# Mutating a minibinder against a bacterial DUF4442 protein

The target was a bacterial DUF4442 domain-containing protein.

Target sequence: MQIEQIIQNAENSSFGLWWLNFLLARLIPFNKPHSIKVIKISKSEIQTNIPYKKKNLNHIKGIHACGLATAAEFASGLLLLYNLGFKEYRLIMKSLHVDYQYQAKLDSTAIFKLSPNEFDESILKPLLNDGVVEKVCEIKVVDKDGNLLCLAKTIWQIKSWEKVKTKLK

Starting binder sequence: HSRRERYEVLLRQLRALERRAEAMGDDSLEDIIEALIAIIMFIEALMNNPNGEGGPQIEQMIRQMIDQLIEEVEEEAEQ

This is the structural model for those sequences.
């Protein structure tokens, strides 16, 4: 199964998006109990959602802080992989920092954007030069009313599998 | 073969796979069975819509879904 083709189908088809989320729930079992899903994806943007439901709530009936963080880190990691390809590079999240700014009492959406120029300049060129790069991603999490719930920063270490695999053969 | 005939072949394969998965009685297959049913309903909607957007790209996507689900059911059958 070519995951890149599956994501491409999801860009333009609600059925394709459903299939992508079916597979992602199997590939990343942590997200499934919380109903964390992709709701929009292209090469330059991803939106993930975490619903306002009892299973996702903290003791004061807001969406759990780590639920919001998970939607954000998932958004950044998946879009990076979609741009890089799933077979050639290893992504490891080095850090996750989240500033919480507003109560999360509604379905919430994490939004991460990555322009082609930003990808080329901040990821691809350093990766070709050094074989490794650390990418800082900034993700906004909003509710369906447009309130900014939190700002997340992820740092991803990206390394070419070829640098690792040449010693294993 | 016409588009309708190709969809009918796909439906026969999907329905057979769904019945096989249900007969196994394995709780781990519940998500796969739900996916099979959703794909069946999607194809039926395409066949019943005279202005449907079915085409080679969508048919290839459905074929890839079927192949993946066959693989999942076969792996579970092997235990």
């Amino acid at each position: 199964m070519q995951i890149e083709q599956i994501i491409q189908n999801a860009e333009n088809s609600s059925f394709g998006l459903w299939w992508l989320n079916f597979l992602l729930a199997r590939l990343i079992p942590f997200n499934k109990p919380h109903s964390i899903k992709v709701i929009k994806i292209s090469k330059s943007e991803i939106q993930t959602n975490i619903p306002y439901k009892k299973k996702n709530l903290n003791h004061i009936k807001g969406i759990h802080a780590c639920g919001l963080a998970t939607a954000a880190e998932f958004a950044s990691g998946l879009l990076l992989l979609y741009n890089l390809g799933f077979k050639e590079y290893r992504l490891i999240m080095k850090s996750l920092h989240v500033d919480y700014q507003y109560q999360a009492k509604l379905d919430s959406t994490a939004i991460f954007k990555l322009s082609p120029n930003e990808f080329d300049e901040s990821i691809l060129k350093p990766l070709l030069n050094d074989g490794v790069v650390e990418k800082v991603c900034e993700i906004k999490v909003v509710d369906k009313d447009g309130n900014l719930l939190c700002l997340a920063k992820t740092i991803w270490q990206i390394k070419s599998w070829e640098k690792v695999k040449t010693k294993l053969k | 073969h016409s588009r309708r005939e190709r969809y009918e072949v796909l439906l026969r394969q999907l329905r057979a796979l769904e019945r096989r998965a249900e007969a196994m009685g394995d709780d781990s297959l519940e998500d796969i069975i739900e996916a099979l049913i959703a794909i069946i309903m999607f194809i039926e909607a395409l066949m019943n819509n005279p202005n449907g957007e079915g085409g080679p790209q969508i048919e290839q996507m459905i074929r890839q879904m079927i192949d993946q689900l066959i693989e999942e059911v076969e792996e579970e059958a092997e235990q």

Each effect described here rests on a computed assessment of a predicted interface; neither structures nor outcomes were measured.

## A35T

With A35T, the binder's predicted association with the target deteriorated sharply against the starting design, the initial reference. A35, on binder helix 2, had nestled against target W18 and F22. The mutant could not be placed confidently, suggesting that those rings left little room for a branched side chain.

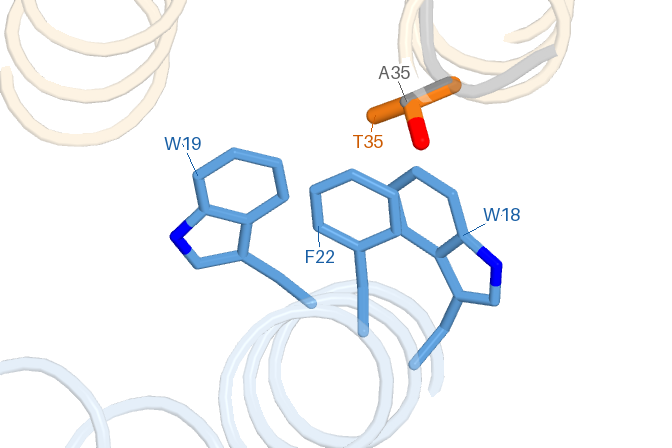
A35T overlaid on the reference pose, with the old side chain gray, the new one orange, and target W18, W19 and F22 blue. Here and below, any dashes link polar atoms that lie close in one sampled model; a bond that most other predictions lack is treated as absent in the text.

## D31N

The D31N mutant was predicted to bind far less strongly than the reference. D31, on helix 2, had formed a salt bridge with target K32, and with asparagine no reliable complex emerged. Since the two side chains are similar in shape, the charge probably mattered.

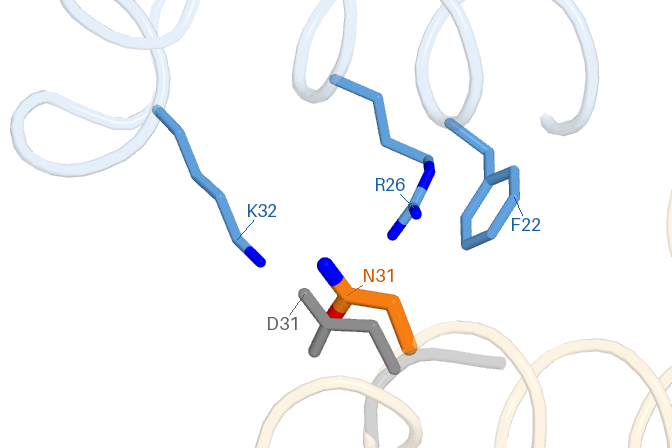
D31N overlaid on the reference pose, beside target F22, R26 and K32.

## A35V and I39V

Predicted affinity after A35V and I39V was greatly reduced. These helix 2 residues had shared target W18, with A35 also touching F22 and I39 touching F15. The mutant's placement was uncertain. Crowding at 35 would fit the threonine result, but the mutations were not separated.

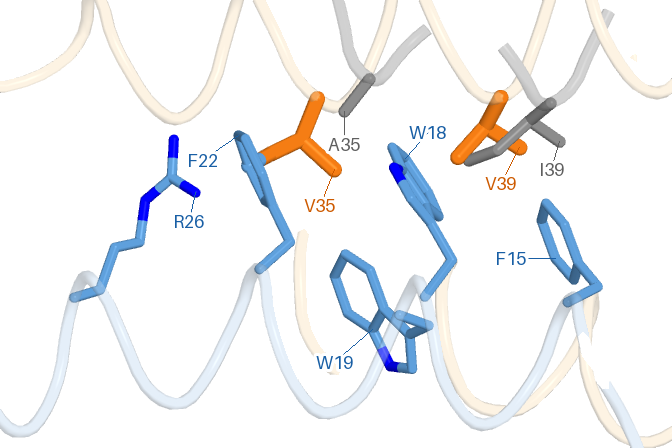
A35V and I39V with target F15, W18, W19, F22 and R26.

## F42L and E72D

For F42L with E72D, computed affinity declined steeply. F42 on helix 2 had rested against target F15, while E72 on helix 3 had paired with target R26. Both replacements reduce reach, and either could have left the mutant without a dependable binding mode.

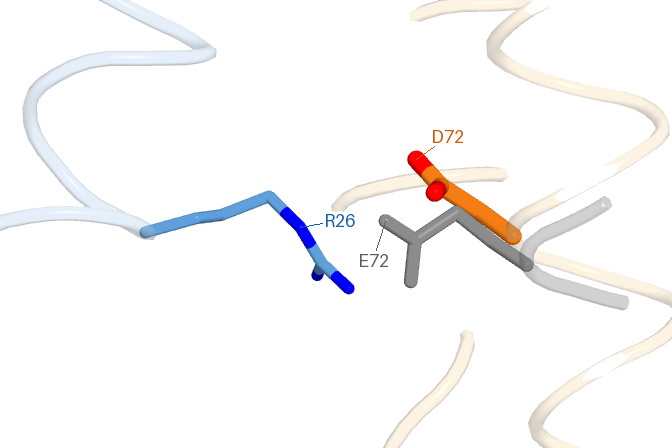
E72D with target R26.

## E72S

After E72S, the binder showed a large predicted loss in affinity. The salt bridge to target R26 disappeared, and serine made no lasting contact in its place, probably because it was too short to reach the target.

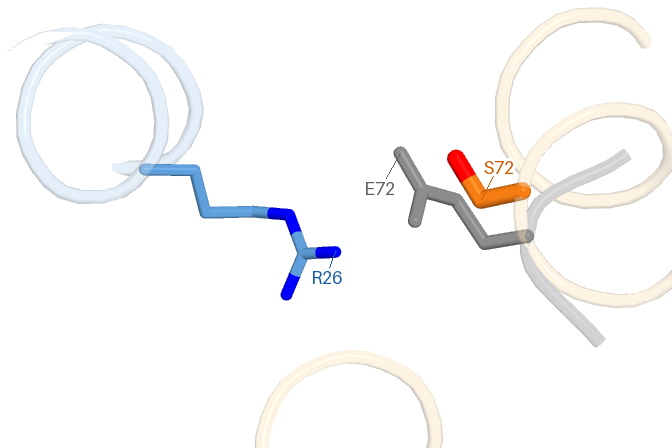
E72S with target R26.

## E72H

With E72H, the modelled association deteriorated severely. The mutant gave up the glutamate that had paired with target R26, and its position became uncertain. A rigid, mostly neutral ring may be a poor substitute for a flexible chain extending toward that arginine.

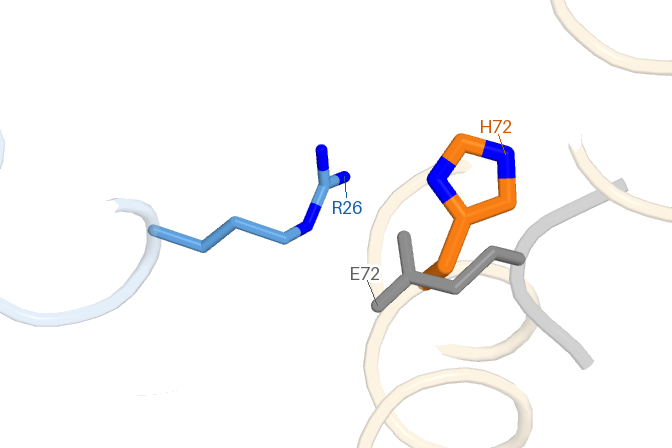
E72H overlaid on the reference pose, beside target R26.

## I32P

The I32P mutant was expected to bind much more weakly than the reference. I32 had leaned on target R26, and no convincing complex formed with proline. Lacking a backbone amide hydrogen, proline may have distorted helix 2 besides removing that packing.

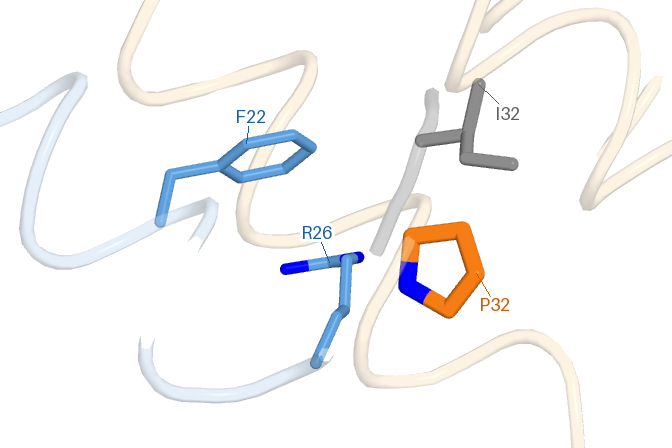
I32P with target F22 and R26.

## M65Q

Computed affinity after M65Q was much reduced. M65, on helix 3, had lain against target F15 and W19, whereas the mutant had no well-defined placement. Glutamine is about as long as methionine, but its polar amide presumably suited this aromatic surface poorly.

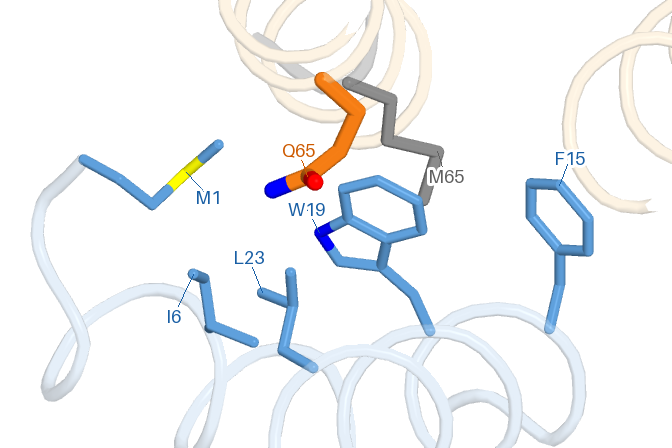
M65Q overlaid on the reference pose, among target M1, I6, F15, W19 and L23.

## F42L

For F42L alone, predicted affinity declined sharply. Replacing the ring that had met target F15 was thus enough to leave the complex uncertain, even without E72D. Leucine is hydrophobic too, so the size or flat face of phenylalanine probably counted.

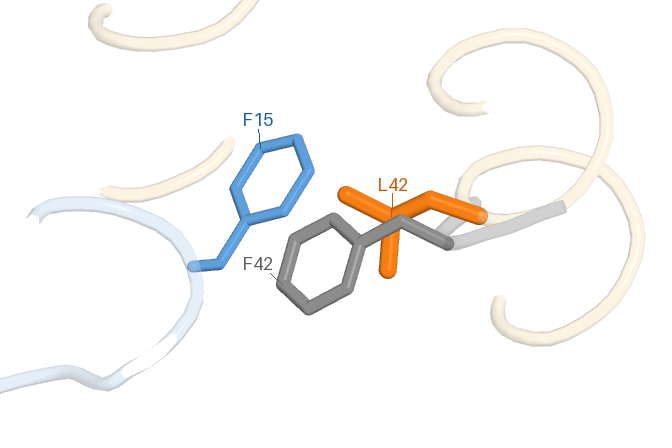
F42L with target F15.

## L69R

After L69R, the binder showed a large loss in modelled affinity. L69, on helix 3, had covered target W19 and F22, and the mutant could not be positioned reliably. Burying a long, charged side chain there was probably costly. The starting design remained the reference.

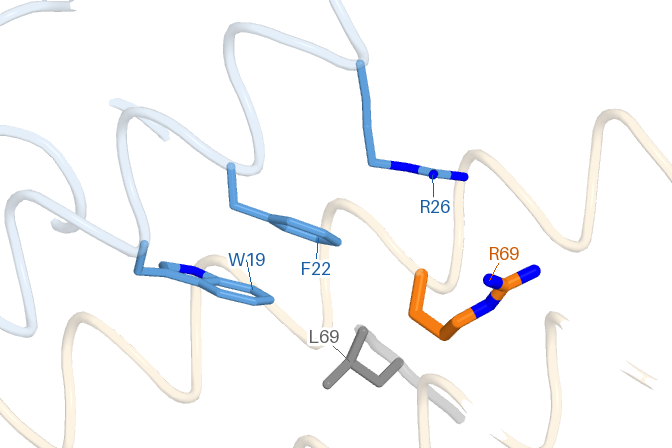
L69R overlaid on the reference pose, beside target W19, F22 and R26.

## L46S and E72M

With L46S and E72M, the predicted association improved, and both were carried forward in a new reference. Position 46, on helix 2, made no persistent target contact before or after. M72 traded the salt bridge for packing against target F22 and R26. Elsewhere, binder D31 gained a salt bridge to target R26, binder I62 met target F15, and binder Q68 hydrogen-bonded to target W19.

Unlike aspartate, serine or histidine, methionine offers a long, flexible, nonpolar chain, so reach may have mattered more than charge at 72. That made E72M the likelier contributor, although it was never isolated from L46S.

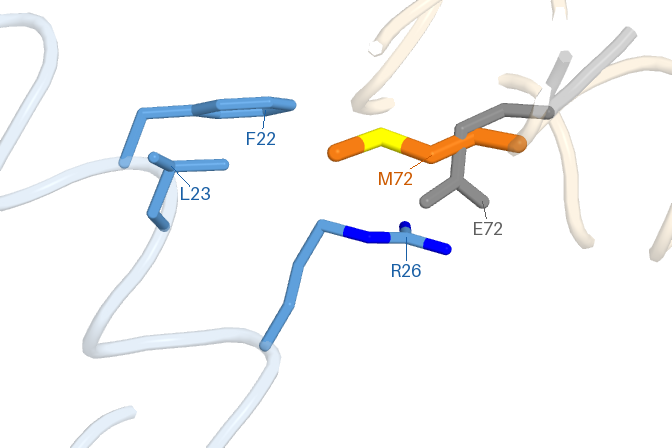
E72M with target F22, L23 and R26.

## M65I

The M65I mutant was predicted to bind less strongly than the new reference. Isoleucine still touched target F15 and W19, but binder L69 lost target F22 and binder M72 lost target R26. The shorter, branched side chain may have shifted how helix 3 sat.

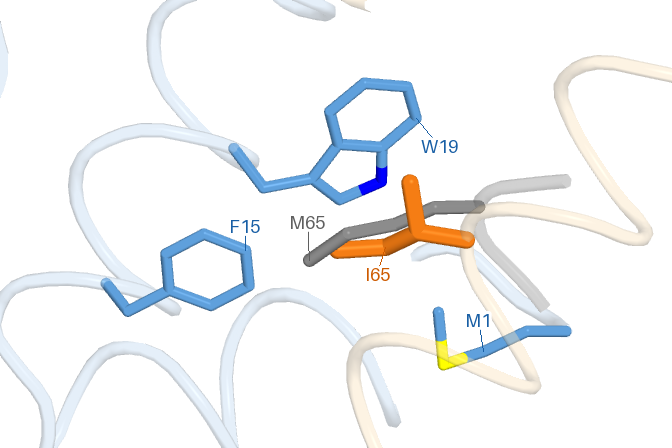
M65I with target M1, F15 and W19.

## Q68L

Predicted affinity after Q68L improved, and this mutant became the reference. On helix 3, glutamine had both packed against and hydrogen-bonded to target W19; leucine kept only the packing. Covering the indole with a nonpolar side chain was apparently worth more than the hydrogen bond.

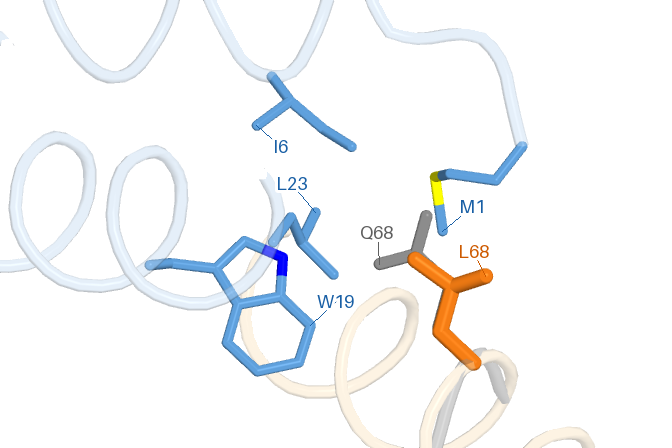
Q68L with target M1, I6, W19 and L23.

## I39V and F42Y

For I39V with F42Y, computed affinity declined. V39 still met target F15 and W18, and Y42 still met F15, but binder I62 lost its contact with that ring. The missing methyl group or the added hydroxyl may have loosened the fit around target F15.

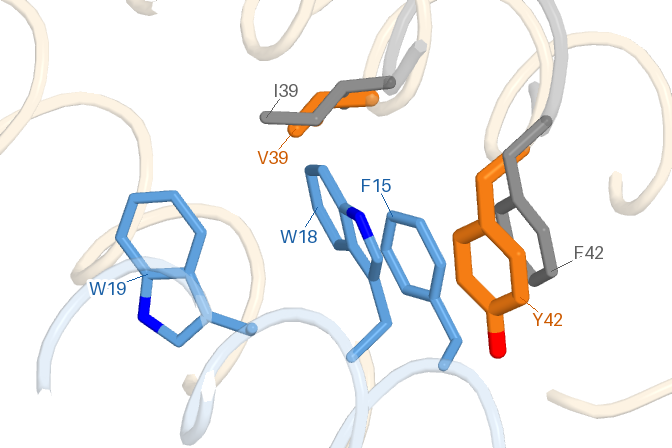
I39V and F42Y with target F15, W18 and W19.

## F42Y and M65I

After F42Y and M65I, the binder showed a large predicted loss in affinity. Both original residues had touched target F15, with M65 also on target W19, and no trustworthy arrangement emerged for the mutant. M65I alone had cost less, hinting that tyrosine added to the damage, although the reference had since changed.

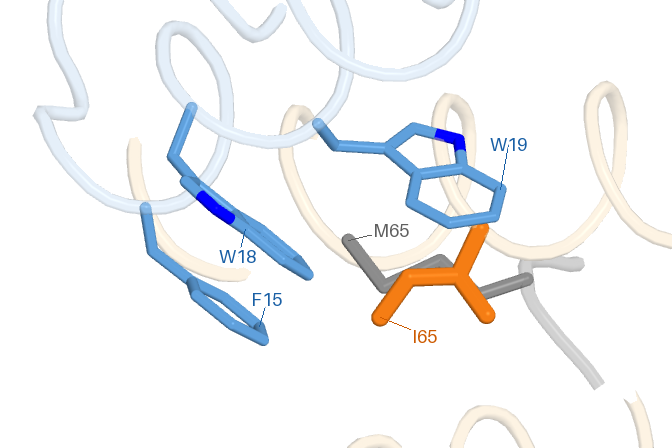
M65I overlaid on the reference pose, beside target F15, W18 and W19.

## Q64L and L68T

With Q64L and L68T, the modelled association deteriorated. On helix 3, Q64 had rested on target M1, whereas leucine only grazed target Q2 and Q5. T68 stayed against target W19 and added a hydrogen bond to target Q2. That bond apparently did not offset poorer packing at one or both positions.

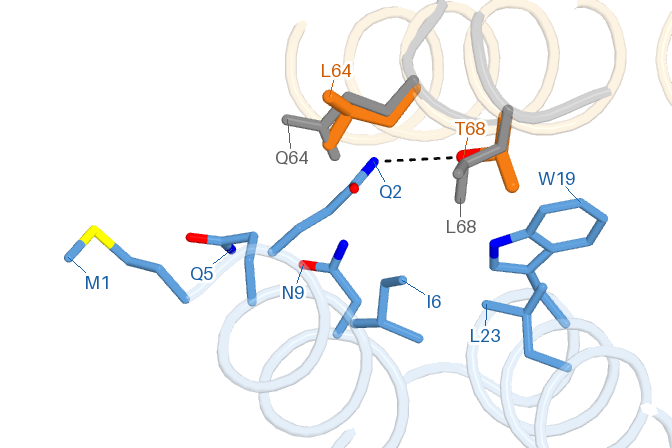
Q64L and L68T with target M1, Q2, Q5, I6, N9, W19 and L23.

## I39V and I62T

Expected affinity after I39V and I62T was reduced. V39 retained target F15 and W18, but T62, on helix 3, merely brushed the F15 ring that isoleucine had packed against. Binder E76 gained a salt bridge to target R26. Thinner hydrophobic cover on target F15 probably outweighed it, though neither mutation was tested alone.

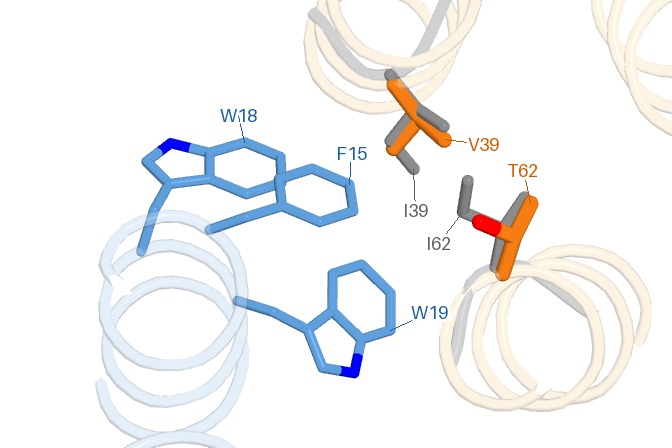
I39V and I62T with target F15, W18 and W19.

## The final design: L46S, Q68L and E72M

The best design carried L46S, Q68L and E72M. It had a confidently modelled interface and was predicted to bind far more strongly than the starting design.

Final binder sequence: HSRRERYEVLLRQLRALERRAEAMGDDSLEDIIEALIAIIMFIEASMNNPNGEGGPQIEQMIRQMIDLLIEMVEEEAEQ

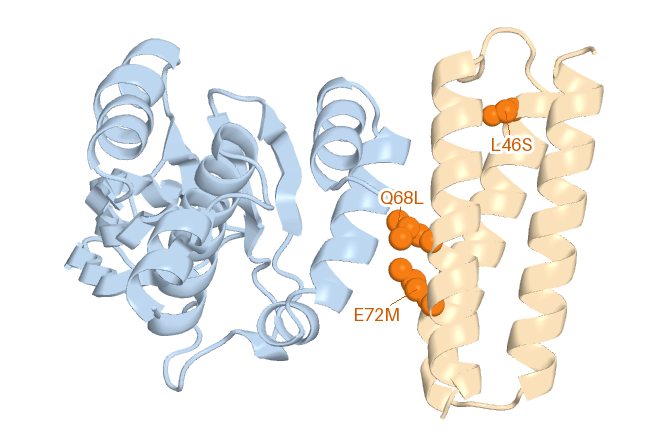
The whole final complex, with the target pale blue, the binder pale orange, and the side chains from L46S, Q68L and E72M as orange spheres.

## What this target wants from a binder

The predictions favored close nonpolar packing over target F15, W18, W19 and F22. On binder helix 2, that meant small alanines at 35 and 38 against target W18, with isoleucine at 39 and phenylalanine at 42 against target F15. On helix 3, M61, I62 and an unbranched M65 surrounded target F15, leucines at 68 and 69 covered target W19, and a long M72 reached target F22 and R26. A38 and M61 were never varied, so their roles rested on contacts alone.

Around this patch, the predictions favored an acidic residue at binder 31, paired with target R26 and K32, and a helix-compatible hydrophobic residue at 32. Binder Q64 stayed against target M1.

They disfavored branching at 35, proline at 32, a neutral amide at 31, glutamine or isoleucine at 65, arginine at 69, leucine at 42, and short or rigid side chains at 72. Valine at 39, tyrosine at 42, leucine at 64 and threonine at 62 or 68 appeared only in double mutants that fared worse, so the case against each was weaker. An added hydrogen bond or salt bridge did not rescue predicted affinity when packing was also given up.